Reshaping a minibinder against a DUF4258 protein

The target is a DUF4258 domain-containing protein from Hyphomicrobiales.

Target sequence: MAFENEAGRLRRIARRGTIFFTNHAEIERKKDGIEKLDVINVLGRCTVSLVEVNKENGEEEWRAEGTDNDGRKITAVVVAYEDVAEVKIVTTWANKK

Starting binder sequence: VIERILALFAPELTPDEYDRLRAMLERRAAESGPPGSDDYISDENMLFAAMQLVARLKAARAQ

This is the structural model for those sequences.
């Protein structure tokens, strides 16, 4: 079951807000050949399949999924800071087809 | 690295826009892990975020 309310909020922030990549996310996207702009583009039209609270820091992590322009399924785990319109990319990867 | 990014964009920004850019950069730096950690936000990615915000601030002025 998709989290449509979260997906709508995330798409909005991804289109009008600011996206940050952690060092871990950079390492993971490079392994899979994902450009930063591919991630941002996917987040602008993603679905959200999972919402979990990270017990170590209390942050709510959203698992966002979408397809890039080449047809690859991209998954990103993000934290949305809605009041300041920011999204932190915790990690991201390409799902094999 | 915040001061260098702010100096780069300061000539293009109003005082309010400058304060918004500084606040964002300070917020992300405070939440960044130490250098070399998984949660670290590199200088490159701090700049990338700054470029995004500056572009949006300029677009907002045009509306």
């Amino acid at each position: 079951m998709a989290f449509e309310n979260e997906a709508g909020r995330l798409r909005r922030i991804a289109r009008r807000g600011t996206i940050f990549f952690t060092n871990h996310a950079e390492i993971e996207r490079k392994k899979d050949g994902i450009e930063k702009l591919d991630v941002i583009n996917v987040l602008g039209r993603c679905t959200v399949s999972l919402v979990e609270v990270n017990k170590e820091n209390g942050e709510e992590e959203w698992r966002a999924e979408g397809t890039d322009n080449d047809g690859r399924k991209i998954t990103a785990v993000v934290v949305a800071y809605e009041d300041v319109a920011e999204v932190k990319i915790v990690t991201t990867w390409a799902n094999k087809k | 690295v915040i001061e260098r990014i702010l100096a780069l964009f300061a000539p293009e920004l109003t005082p309010d826009e400058y304060d918004r850019l500084r606040a964002m950069l300070e917020r992300r730096a405070a939440e960044s892990g130490p250098p070399g950690s998984d949660d670290y936000i590199s200088d490159e990615n701090m700049l990338f975020a700054a470029m995004q915000l500056v572009a949006r601030l300029k677009a907002a002025r045009a509306q």

Every structure here, and the effect of every swap, is inferred from computer prediction rather than measured.

What does D38Y+D39M do in the binder's loop? The modelled interaction gets stronger, and this mutant becomes the incumbent, the design that further swaps build on. Y38 loses a backbone hydrogen bond to target H24 but still rests against it and reaches V90. Where D39 only grazed target T22, M39 lies against K88 and V90, suggesting that this patch prefers nonpolar bulk to carboxylates.

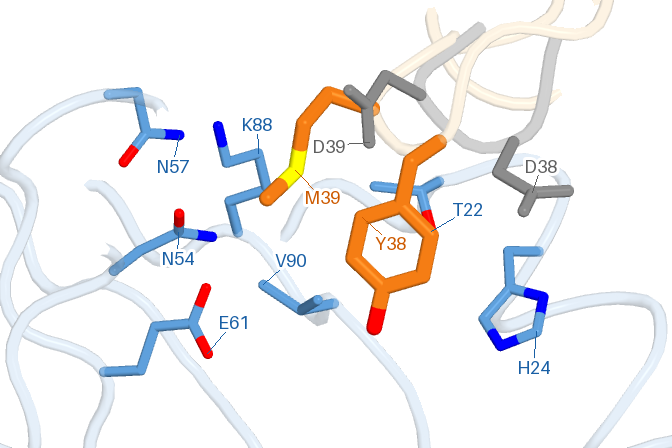
D38Y+D39M near target H24, K88 and V90, with old side chains gray, new ones orange and target residues blue. These views use one predicted model apiece and draw its polar contacts as dashes; the discussion ignores those that don't recur across predictions.

How does A49Y fare in the binder's third helix? It comes out behind in the prediction. Alanine touched target F20, and tyrosine adds T18 and a hydrogen bond to E86. However, binder M24 loses target T18 and F20, and binder R27 loses its salt bridge to E86, so the ring seems to displace its neighbours.

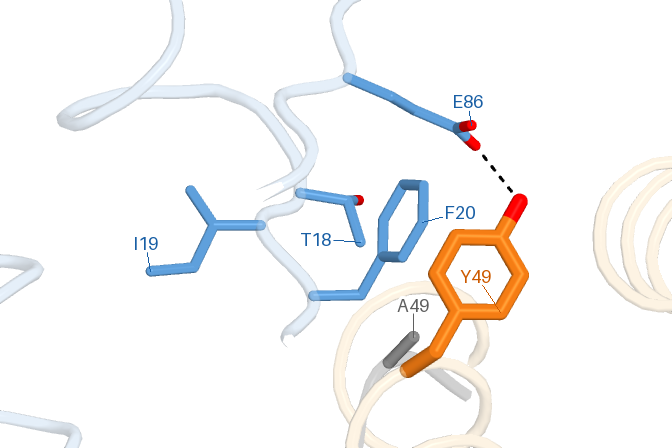
A49Y beside target T18, F20 and E86.

What about M24F+S42N+N45F? Computed binding drops sharply. Binder M24 had covered target T18 and F20, S42 had brushed N23, and N45 had hydrogen-bonded to K36. The mutant cannot be placed reliably, so no single swap can be blamed.

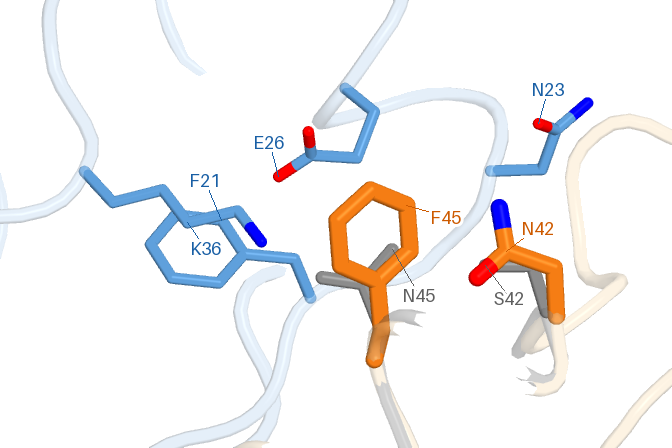
S42N+N45F among target F21, N23, E26 and K36.

Does E31D+N45I+F48E help or hurt? It is expected to hurt badly, and no dependable arrangement emerges. Binder E31 had hydrogen-bonded to target Y81 and N45 to K36, while F48 lay against F21, K36 and I40. Isoleucine cannot replace asparagine's side-chain bond, and glutamate probably suits the ring's largely nonpolar site poorly.

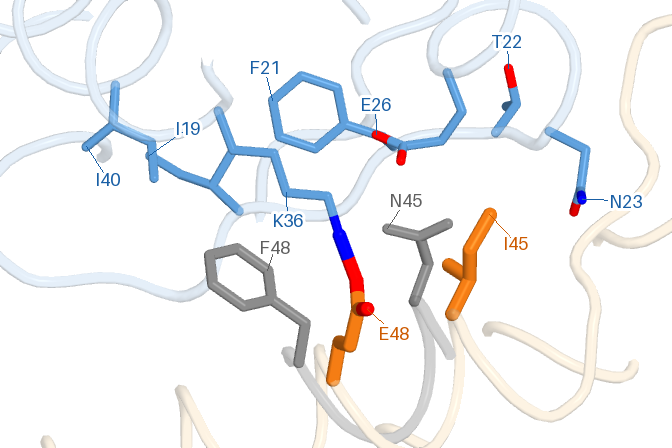
N45I+F48E with target F21, E26, K36 and I40.

And M24R+N45H+F48E? By the model, this mutant is far less likely to bind, and its position on the target is uncertain. Putting charges in place of the hydrophobic binder residues M24 and F48 is a plausible cause, though N45H may contribute.

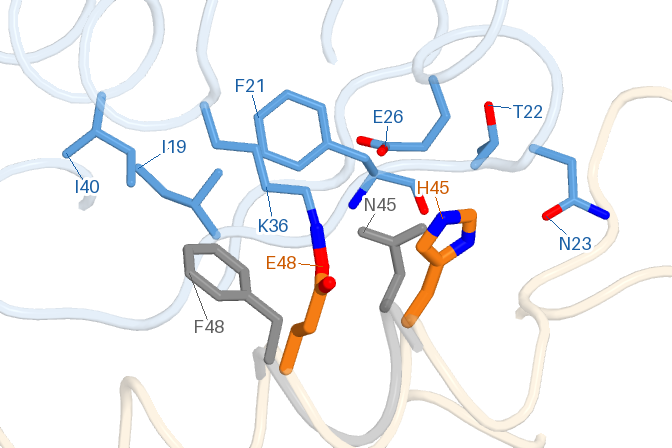
N45H+F48E near target F21, E26, K36 and I40.

What follows from Y38P+Y40G+A49G? Computed binding goes up, giving a new incumbent. P38 trades tyrosine's packing for backbone hydrogen bonds with target N23 and H24. G40 keeps its backbone pairing with target N23 and bonds to it further, as binder S37 now does too, while G49 largely lets go of target F20. Proline and glycine may help the loop adopt a fitting shape, but no swap is isolated.

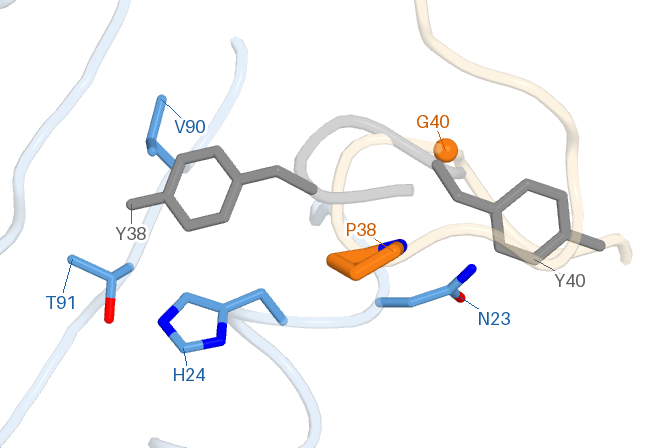
Y38P+Y40G beside target N23, H24 and V90.

Does L57F matter? The prediction is essentially unchanged, and the incumbent stays. Neither side chain at this third-helix position holds a lasting contact with the target, although binder F48 slips off target F21.

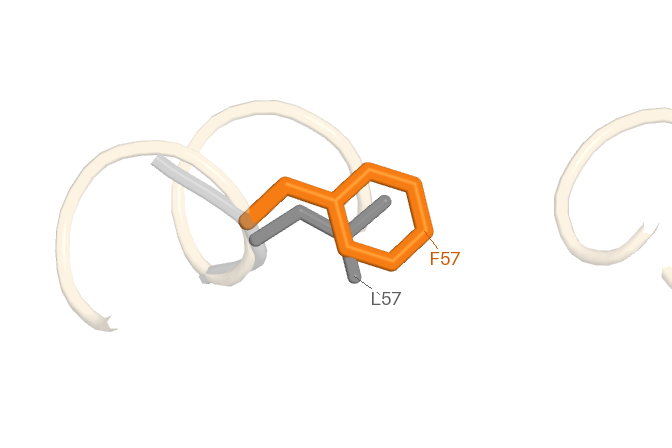
L57F, with no target residue near enough to draw.

How about L53Y, one turn earlier? The modelled interaction gets weaker. Both residues merely skim target T18, but binder M24 loses T18, N45 loses F21, and R56 loses its bond to the G17 backbone. The larger ring may unsettle the surrounding fit.

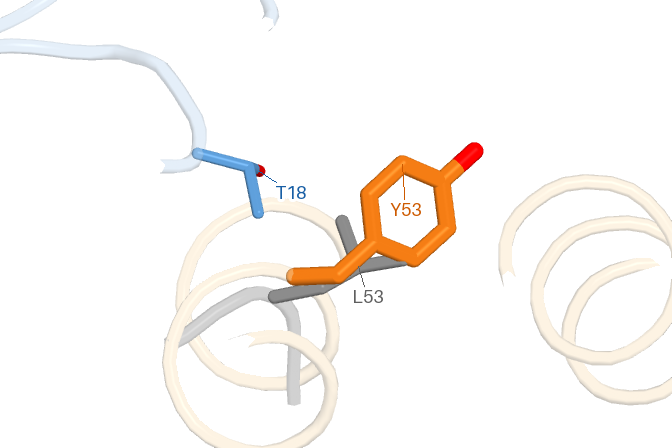
L53Y next to target T18.

Where does M39D+F48N+L53Y land? Far behind the incumbent in the prediction. D39 gives up methionine's contact with target V90, and N48 keeps just a trace of K36 from the F21, K36 and I40 patch. Binder E44 also loses its salt bridge to K36. Lost hydrophobic cover probably compounds the cost of L53Y.

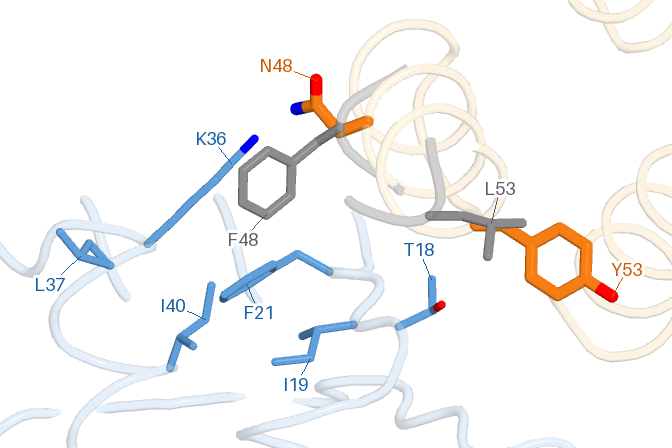
F48N+L53Y with target T18, F21, K36 and I40.

What is the effect of Q52M in the third helix? Computed binding goes down. Methionine still sits against target T18 and I19, but it lacks the amide that hydrogen-bonded to the I19 backbone. That bond may steady the helix, since binder N45 and F48 also lose target F21.

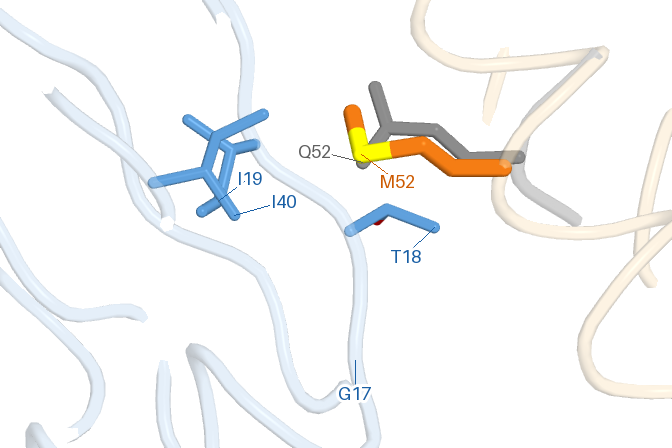
Q52M alongside target T18 and I19.

How does M24A+A59R compare? It is expected to hurt. In the binder's second helix, M24 had spanned target T18, F20 and E86, whereas alanine scarcely reaches E86. Position 59 finds no stable partner before or after, making the shortened side chain at 24 the likelier cause.

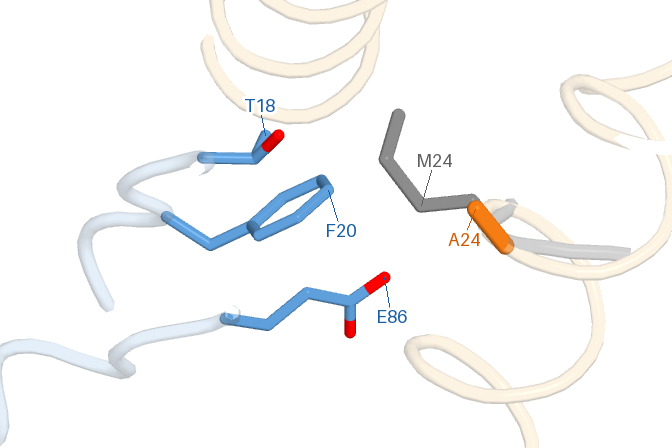
M24A facing target T18, F20 and E86.

What if the combination is M24A+M39D+A59R? This also trails the incumbent in the prediction. The same packing disappears at binder position 24, D39 abandons target V90, and R59 again offers no steady contact in return.

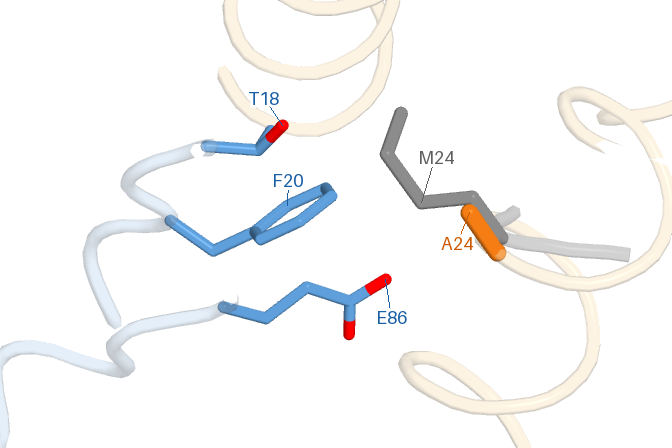
The M24A swap of this mutant, near target T18, F20 and E86.

What comes of I41F+L53Y+R56P? The mutant is less likely to bind, by the model. In the loop, F41 extends isoleucine's contact with target F20 to F21, T22 and K88. But P56 forfeits arginine's hydrogen bonds to target R16, G17 and T18, and proline tends to disrupt helices. Any benefit from F41 could be masked by its companions.

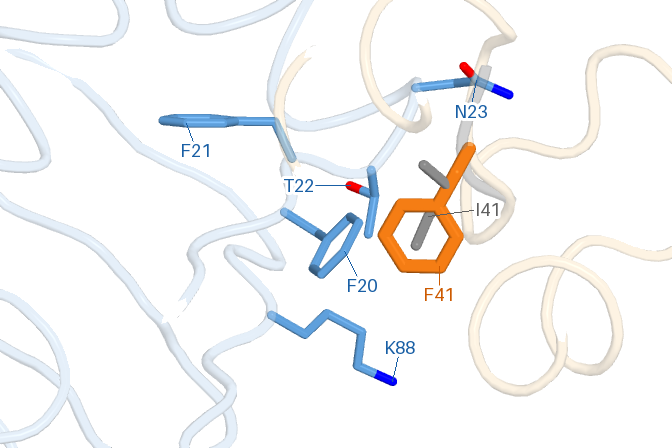
I41F among target F20, F21, T22 and K88.

And V1S+L53Y+A59R? It comes out ahead in the prediction and takes over as incumbent. Binder position 1 still has no steady target contact, and Y53 only skims target T18. Unlike alanine, R59 hydrogen-bonds to the backbone of target R16. That bond, absent from the earlier A59R mutants, may explain the gain, though V1S cannot be excluded.

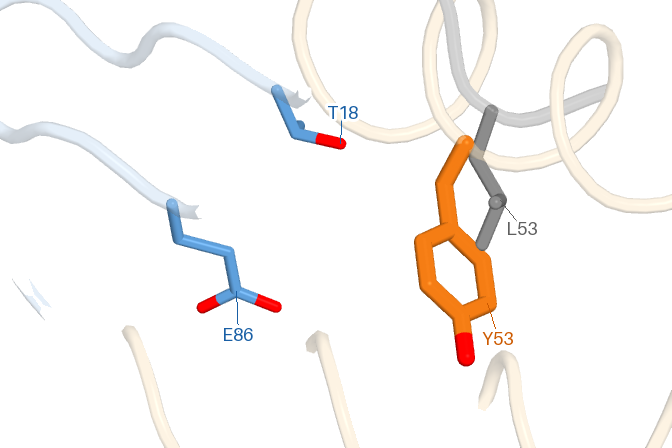
L53Y near target T18 and E86.

What happens with R27I+R56T? The modelled interaction becomes much weaker. I27 loses arginine's packing against target V84 and its salt bridge to E86. R56 had lain along target R16 and G17 and bonded to T18 and A85, while threonine hardly reaches R16. Both replacements appear too short, and neither carries a positive charge.

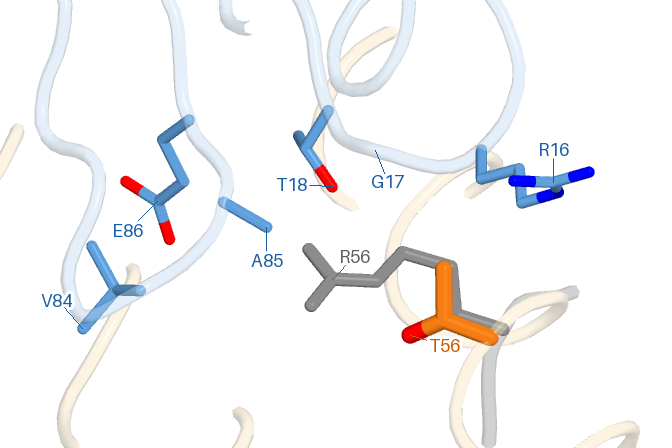
R56T with target R16, G17, T18 and A85.

What does F48N do alone? Computed binding falls steeply. Asparagine leaves target F21 and I40 and only grazes K36, while binder N45 loses its hold on target E26. This isolates the importance of F48 and fits the earlier losses in mutants with a polar residue here.

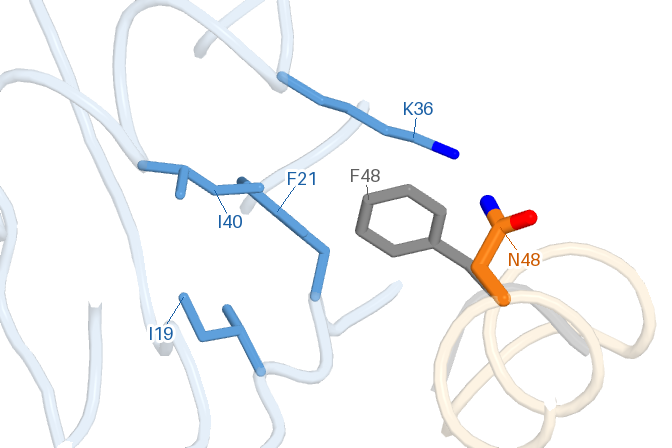
F48N opposite target F21, K36 and I40.

How does the reversal Y53L turn out? The modelled interaction strengthens, and this mutant becomes the incumbent. Leucine, like tyrosine, makes only glancing contact with target T18, but binder M24 regains T18 and R56 recovers its bond to the G17 backbone. The earlier gain evidently came despite the tyrosine.

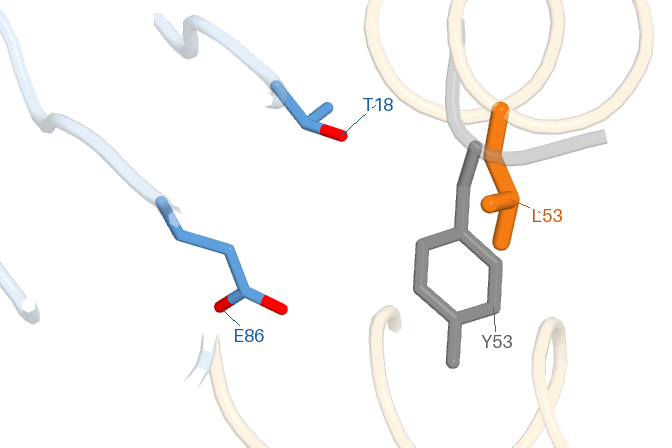
Y53L beside target T18 and E86.

What does R28H do in the second helix? It is expected to hurt. Histidine stays against target F20 but loses Y81, and a hydrogen bond replaces the salt bridge to E86. Arginine's reach and charge seem better matched to this site.

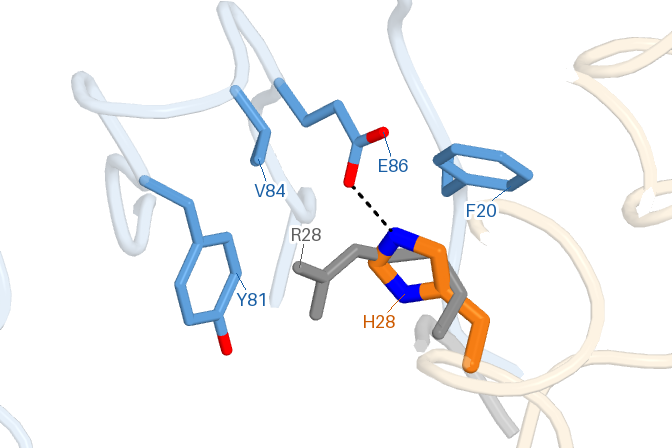
R28H near target F20, Y81 and E86.

The best design overall is the incumbent left by Y53L. It carries V1S+D38P+D39M+Y40G+A49G+A59R and comes out far ahead of the start in the prediction, with a confidently modelled interface.

Final binder sequence: SIERILALFAPELTPDEYDRLRAMLERRAAESGPPGSPMGISDENMLFGAMQLVARLKRARAQ

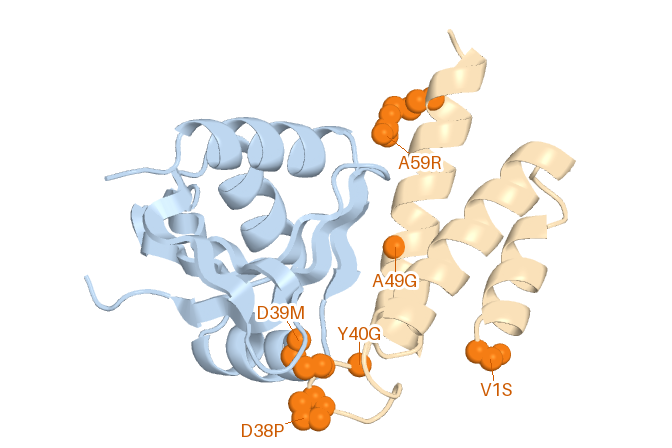
The final complex, with the target pale blue, the binder pale orange and side chains that differ from the start as orange spheres.

Against this target, the predictions favor hydrophobic packing flanked by well-placed polar groups. Single swaps give the clearest support for an aromatic ring at binder position 48 against target F21, K36 and I40, glutamine at 52 for the I19 backbone, and arginine at 28 for Y81 and E86.

Combined swaps suggest, less firmly, keeping binder M24 over target T18 and F20, M39 against V90, and N45 bonded to E26 and K36. They also favor arginines at binder position 27 for target E86 and at 56, and perhaps 59, for the backbone around R16. The preferred binder loop, with P38 and G40, pairs its backbone with target N23 and H24.

The predictions argue against a polar residue at binder position 48, shortening the methionines or arginines that reach the target, and tyrosine at 49 or 53, where extra bulk appears to cost neighbouring residues their contacts.